Side-chain replacements in a minibinder designed against UPF0235 protein CH333_01130

The target was UPF0235 protein CH333_01130, from a bacterium of the candidate phyla.

Target sequence: MRITVRVIPRARKRDIKKQPDGSYKIKVLSPPIDGRANSEVIDVIAKEYGVKRSKVKIISGEKRREKVVEIQVR

Starting binder sequence: HNNLSRKELERERARVEIEIYDLLNEFDDLFPYDYETEDRLVNKAFDLTYEGHSIIKGGLPNEKLIDVIERMEAHVEEVKRVIAEKKAEAAQ

The predicted pose of the binder on its target:
Amino acid sequence: MRITVRVIPRARKRDIKKQPDGSYKIKVLSPPIDGRANSEVIDVIAKEYGVKRSKVKIISGEKRREKVVEIQVR
Amino acid sequence: HNNLSRKELERERARVEIEIYDLLNEFDDLFPYDYETEDRLVNKAFDLTYEGHSIIKGGLPNEKLIDVIERMEAHVEEVKRVIAEKKAEAAQ
């Protein structure tokens, strides 16, 4: 399955909320560089969907705030 | 910023980045459903802060780092103005 996420880096607390347009707003603690924010996005989504990190992949928007994420749920 | 060492500039960039995102987290707490404003403010912040990191990682000259810091500082002031404006509108 695929979802659209919008990332807010350097948040004080990790969070994930579904937006009215069906996308997800994800707050991560990491700064927006060197894939650290992207790695944390994967962690948050893996936890939310109850899957291993290996099942979660950013397929678009690695360098942008708006990302498309693929989740292998079964 | 003309008289700062590279190390001082990198420290300043980090400080301004933290300030930007502190303000944007405040905006989200106060106005969690103002998506149009959020997109405008956070997209610009993300692009600027990402550029700042890229300048450091790429070893680009101090002039590039000074330029992005100045644009980040201008964005701090923009976010402050928007928060104040939205608060004033909510109080009416």
């Amino acid at each position: 399955m695929r979802i659209t996420v919008r990332v807010i880096p350097r948040a004080r607390k990790r969070d994930i909320k579904k937006q009215p347009d069906g996308s997800y707003k994800i707050k991560v603690l990491s700064p927006p560089i060197d894939g650290r924010a992207n790695s944390e996005v994967i962690d948050v989504i893996a936890k939310e969907y109850g899957v291993k990190r290996s099942k979660v992949k950013i397929i678009s928007g690695e360098k942008r705030r708006e990302k498309v994420v693929e989740i292998q749920v079964r | 910023h003309n008289n700062l060492s590279r190390k001082e500039l990198e420290r300043e960039r980090a400080r301004v980045e933290i300030e930007i995102y502190d303000l944007l987290n405040e905006f989200d707490d106060l106005f969690p459903y103002d998506y149009e404003t959020e997109d405008r403010l956070v997209n610009k912040a993300f692009d600027l802060t990402y550029e700042g990191h890229s300048i450091i990682k790429g070893g680009l000259p101090n002039e590039k780092l000074i330029d992005v810091i100045e644009r980040m500082e201008a964005h701090v002031e923009e976010v402050k103005r928007v928060i104040a404006e939205k608060k004033a509108e909510a109080a009416q």

All structures and outcomes described here are computational predictions, and none was measured in an experiment.

The first mutant combined Asn43 to Lys and His53 to Leu in the binder's second helix, and the modelled interface was about as good as before. Lysine, like asparagine, only grazed target Arg65. Leucine kept the histidine's contact with target Ile33 but not with target Pro32. Small gains and losses elsewhere may have cancelled out, and the starting design remained the reference.

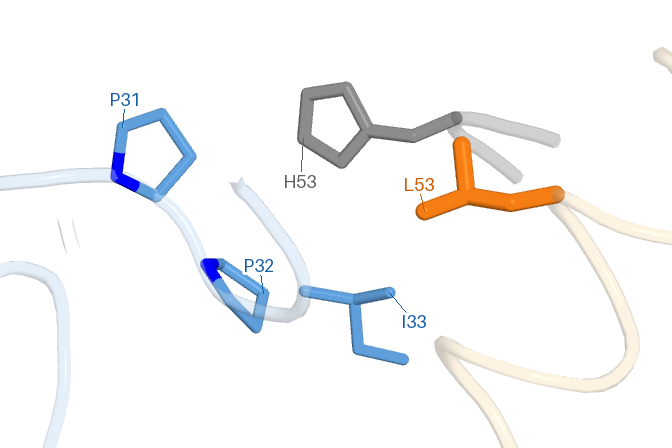
His53 to Leu beside target Pro31, Pro32 and Ile33, with the old side chain in gray, the new one in orange and the target's residues in blue. Dashes in these pictures mark polar contacts in a single prediction; some don't hold up in repeat predictions, and the text doesn't count them.

Replacement of Thr49 with Trp, also in the second helix, was strongly disfavored by the calculation. The threonine had sat just within reach of target Pro32, whereas the mutant could not be placed reliably on the target. There was probably too little room for an indole ring beside this target loop.

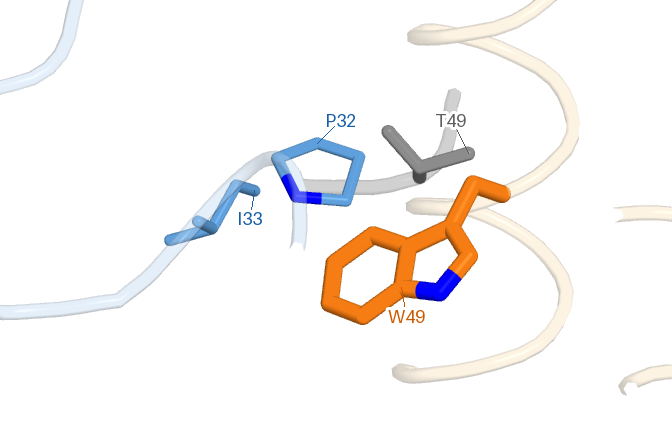
Thr49 to Trp, with target Pro32 and Ile33.

Changing binder Pro32 to Ala and Tyr35 to His left the prediction essentially unchanged. In the loop between the helices, alanine was as marginal a neighbor of target Lys25 as proline had been. Histidine, early in the second helix, lost the tyrosine's hold on target Gln19 and Pro20. New salt bridges, from binder Asp29 to target Lys27 and binder Asp47 to target Arg64, may have compensated.

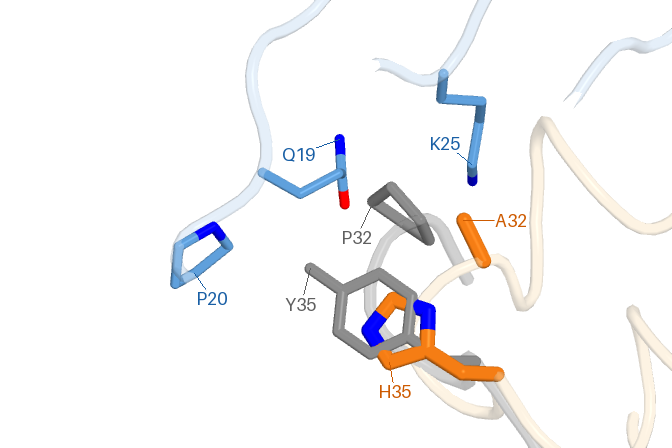
Binder Tyr35 to His and Pro32 to Ala, with target Gln19, Pro20 and Lys25.

Tyr21 to Leu, in the first helix, gave a much poorer predicted binder. The tyrosine had lain against target Pro9 and Arg10, and without it no dependable binding arrangement emerged. Aromatic rings stack well against proline and arginine, and the shorter, branched leucine presumably could not supply the same surface.

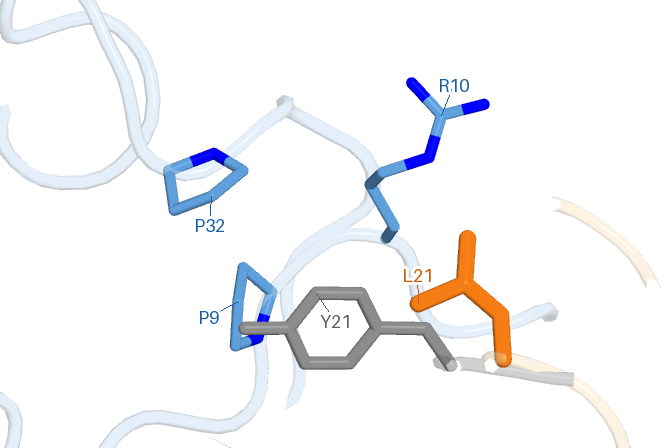
Tyr21 to Leu, with target Pro9, Arg10 and Pro32.

With Asp28 to Ser in the first helix, the modelled interface improved. Aspartate had formed salt bridges with Lys25 and Lys27 on the target's strands. Serine hydrogen-bonded to Lys25, while the neighboring binder Asp29 took over Lys27. Binder Tyr35 also gained a hydrogen bond to target Gln19, and binder Glu38 settled against target Arg65. A small polar residue may have allowed a closer fit without leaving either lysine unpaired. This mutant became the reference.

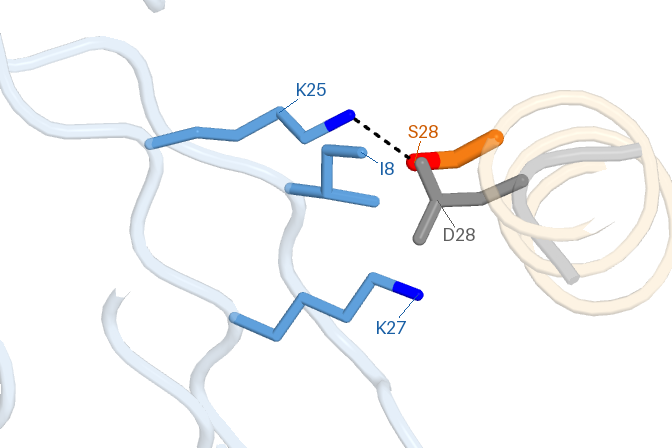
Asp28 to Ser, with target Ile8, Lys25 and Lys27.

Tyr50 to Phe, in the second helix, made little difference to the calculation. Removing the hydroxyl cost a hydrogen bond to the backbone of target Glu62, but the ring still rested against target Lys63. That hydrogen bond therefore seemed dispensable, and the reference was retained.

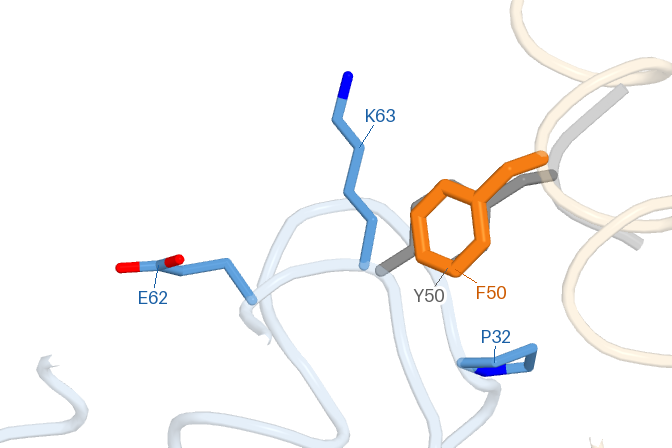
Tyr50 to Phe, with target Pro32, Glu62 and Lys63.

Phe46 to Ile, one turn earlier, was neither favored nor disfavored. Phenylalanine had touched target Pro9, Arg64 and Arg65, whereas isoleucine kept Arg65 and exchanged the others for target Pro32. The binder's loop also engaged, with its own Pro32 backbone hydrogen-bonding to target Lys25 and its Tyr33 meeting target Pro20. The site apparently accepted a nonpolar side chain without a ring, but the replacement was not kept.

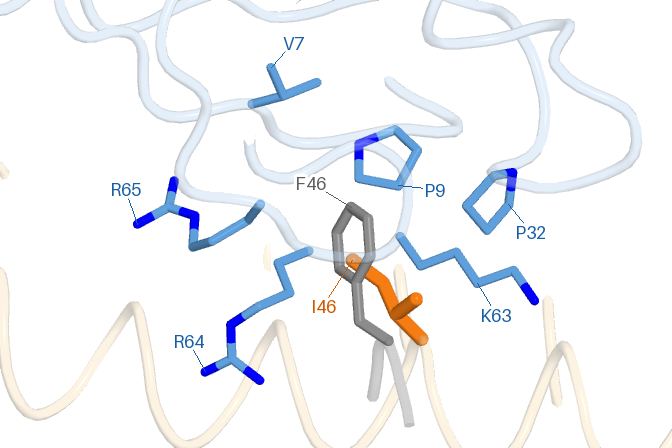
Phe46 to Ile, with target Pro9, Pro32, Arg64 and Arg65.

The modelled interface deteriorated when Asn25, in the first helix, was replaced with Leu. Asparagine had contacted target Ala11, and leucine reached target Ile8 and Lys27 as well, so lost contact did not explain the result. One possibility was that leucine covered polar backbone groups of the target loop without being able to hydrogen-bond to them.

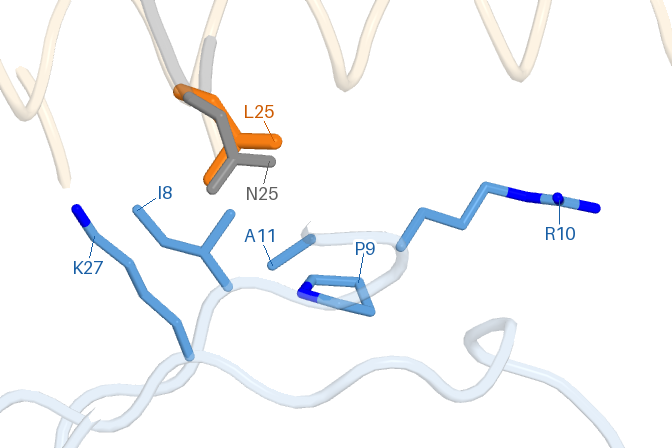
Asn25 to Leu, with target Ile8, Pro9, Ala11 and Lys27.

Asp39 to Tyr, in the second helix, produced a far poorer predicted binder. The aspartate had made salt bridges with target Arg6 and Arg65, while tyrosine merely brushed target Arg65 and Glu66. A new contact between binder Tyr50 and target Ile33 did not make up the difference. These arginines appeared to need a compact, negatively charged partner.

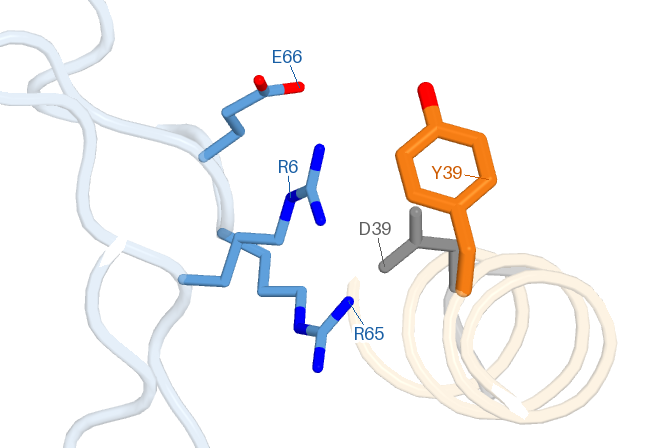
Asp39 to Tyr, with target Arg6, Arg65 and Glu66.

The calculation strongly disfavored Asp29 to Tyr in the first helix. The salt bridge to target Lys27 disappeared, the tyrosine found no lasting partner, and binder Glu38 no longer lay closely against target Arg65. With serine at binder position 28, Asp29 had probably become important as the acidic partner of Lys27.

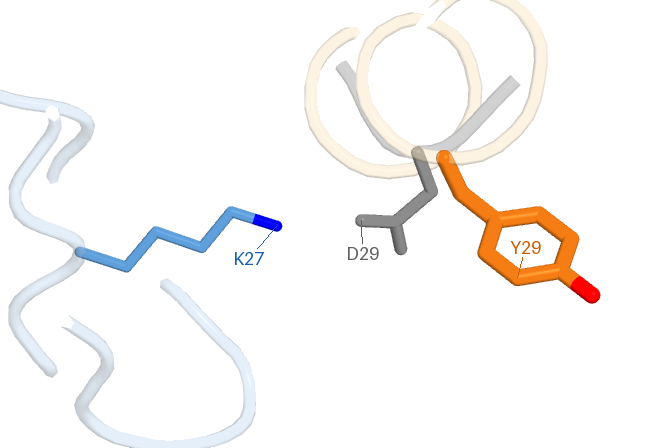
Asp29 to Tyr, with target Lys27.

Ile18 to Val, earlier in the same helix, yielded a comparable predicted binder. Both side chains leaned against target Arg10, suggesting that the extra carbon of isoleucine contributed little. The reference stayed as it was.

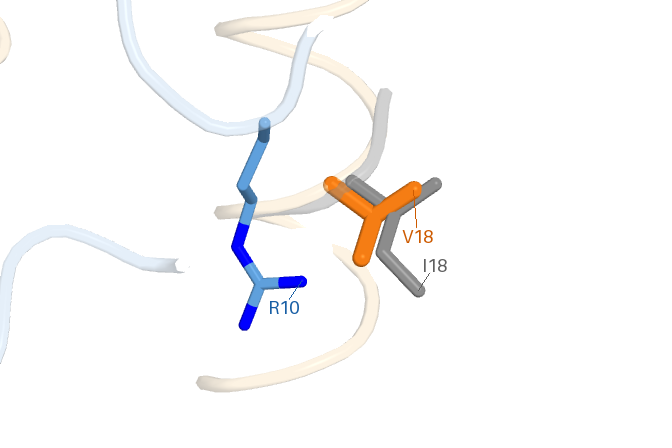
Ile18 to Val, with target Arg10.

When Glu38 to Leu was combined with His53 to Asn, both in the second helix, the modelled interface deteriorated sharply. Leucine stayed against target Arg65 but could not reproduce the glutamate's salt bridges to that residue and target Lys25. Asparagine preserved the histidine's contact with target Ile33. The lost charge was the likelier cause, although the replacements were not examined separately.

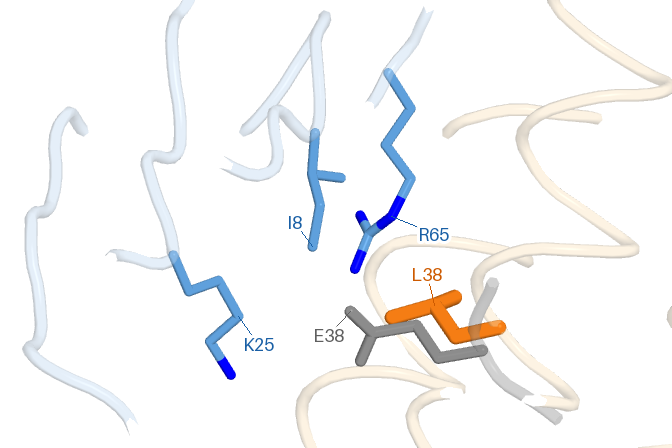
Glu38 to Leu, with target Ile8, Lys25 and Arg65.

A mutant carrying Asp29 to Asn and Glu38 to Ile was a poorer predicted binder. Asparagine reduced the salt bridge with target Lys27 to a hydrogen bond. Isoleucine touched target Ile8 and Arg65 but gave up the glutamate's salt bridges, and binder Ser28 lost its bond to target Lys25. New contacts from binder Asn43 to target Arg64 and the Arg65 backbone did not offset this. The result was consistent with a need for acidic groups here, without showing which mattered more.

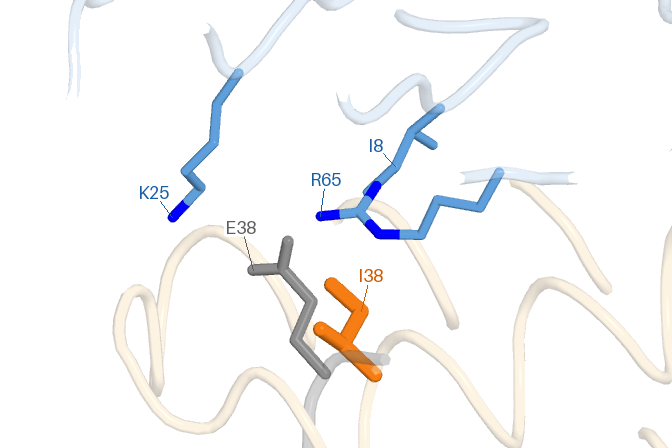
Glu38 to Ile, with target Ile8, Lys25 and Arg65.

Tyr21 to Phe together with Ser28 to Met was heavily disfavored. Phenylalanine retained the tyrosine's contacts with target Pro9, Arg10 and Pro32. Methionine traded the serine's hydrogen bond to target Lys25 for contact with target Ile8. Binder Asp29 switched from target Lys27 to Arg12, and binder Ile18 and Asn25 lost touch with target Arg10 and Ala11, respectively. The longer methionine may have displaced the first helix, though a role for the missing tyrosine hydroxyl could not be excluded.

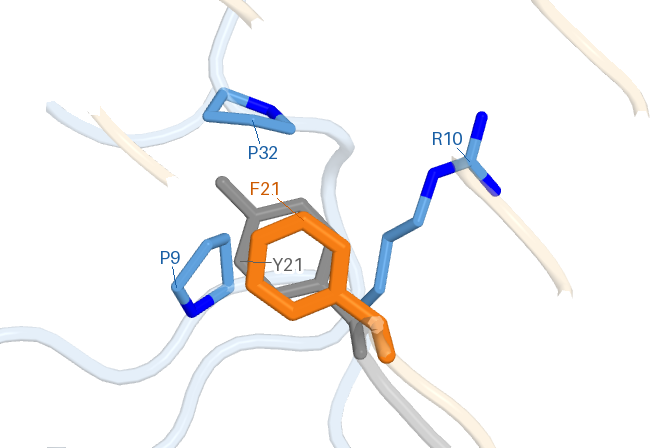
Tyr21 to Phe, with target Pro9, Arg10 and Pro32.

Val42 to Asp with His53 to Ile, in the second helix, caused the modelled interface to deteriorate markedly. Aspartate kept the valine's contact with target Arg65 and added a salt bridge, but binder Glu38 lost that arginine and binder Phe46 lost target Pro9. Isoleucine, like histidine, touched target Ile33. The added acid may have competed with Glu38 instead of reinforcing it, although the isoleucine could also have contributed.

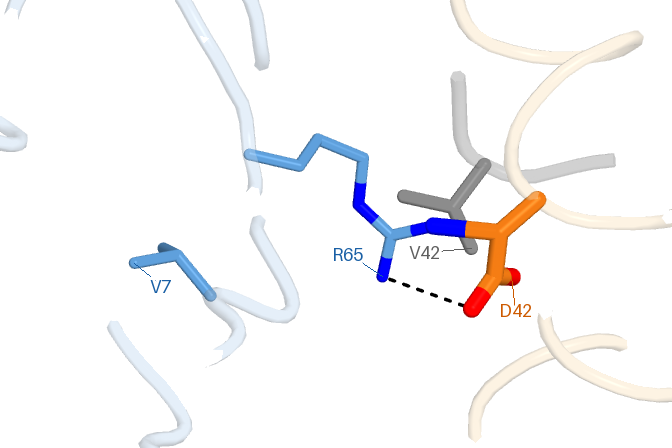
Val42 to Asp, with target Val7 and Arg65.

The pairing of Asn25 to His with Phe46 to Met gave a better predicted binder. Where asparagine had touched only target Ala11, histidine also reached target Ile8 and Lys27 and hydrogen-bonded to the backbone of target Pro9 and Ala11. Leucine had covered the same residues without those bonds, suggesting that polarity mattered. The flexible methionine kept the phenylalanine's contacts with target Pro9, Arg64 and Arg65 and added target Pro32. The binder's loop engaged target Lys25 and Pro20, while its Ile18 left target Arg10. Neither replacement could be credited alone, and both were carried into the new reference.

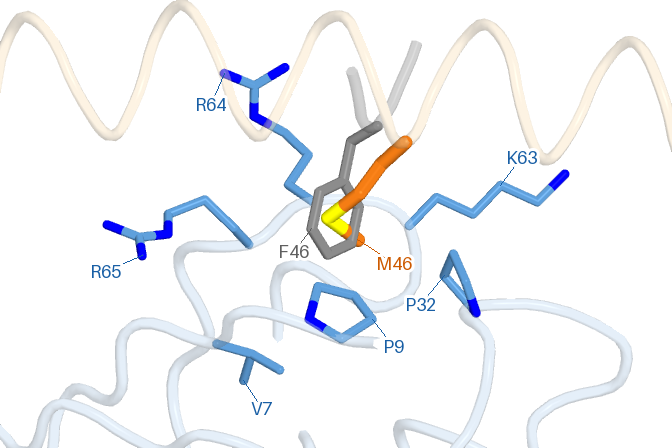
Phe46 to Met, with target Pro9, Pro32, Arg64 and Arg65.

This mutant was the best design overall. It carried Asn25 to His, Asp28 to Ser and Phe46 to Met, had a confidently modelled interface, and was a far better predicted binder than the starting design.

Final binder sequence: HNNLSRKELERERARVEIEIYDLLHEFSDLFPYDYETEDRLVNKAMDLTYEGHSIIKGGLPNEKLIDVIERMEAHVEEVKRVIAEKKAEAAQ

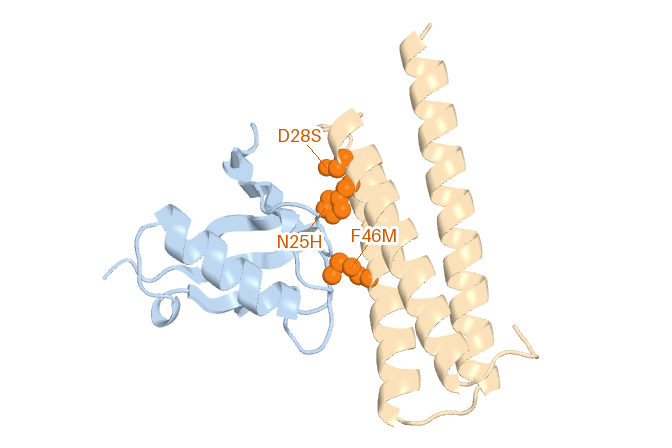
The final complex, with the target in pale blue, the binder in pale orange and the side chains that differ from the start as orange spheres.

Taken together, the predictions favored a binder that met this target's basic surface with well-placed acids: Asp29 for target Lys27, Glu38 for target Lys25 and Arg65, and Asp39 for target Arg6 and Arg65. Every mutant that removed one of these was disfavored, although Glu38 was never replaced alone. More negative charge was not always better, since binder position 28 did best with a small, neutral serine and position 42 with its original valine.

Around target Pro9 and Pro32, the calculation favored tyrosine at binder position 21 and a nonpolar residue at 46, where phenylalanine, isoleucine and methionine were all accommodated. In combination with Met46, it favored histidine at binder position 25, able to hydrogen-bond to the target's backbone. Binder positions 18 and 50 tolerated conservative changes. The predictions argued against a bulky residue at binder position 49, leucine at 21 or 25, and tyrosine in place of the acid at 29 or 39. More tentatively, they also argued against a long nonpolar side chain at 28 and an extra acid at 42.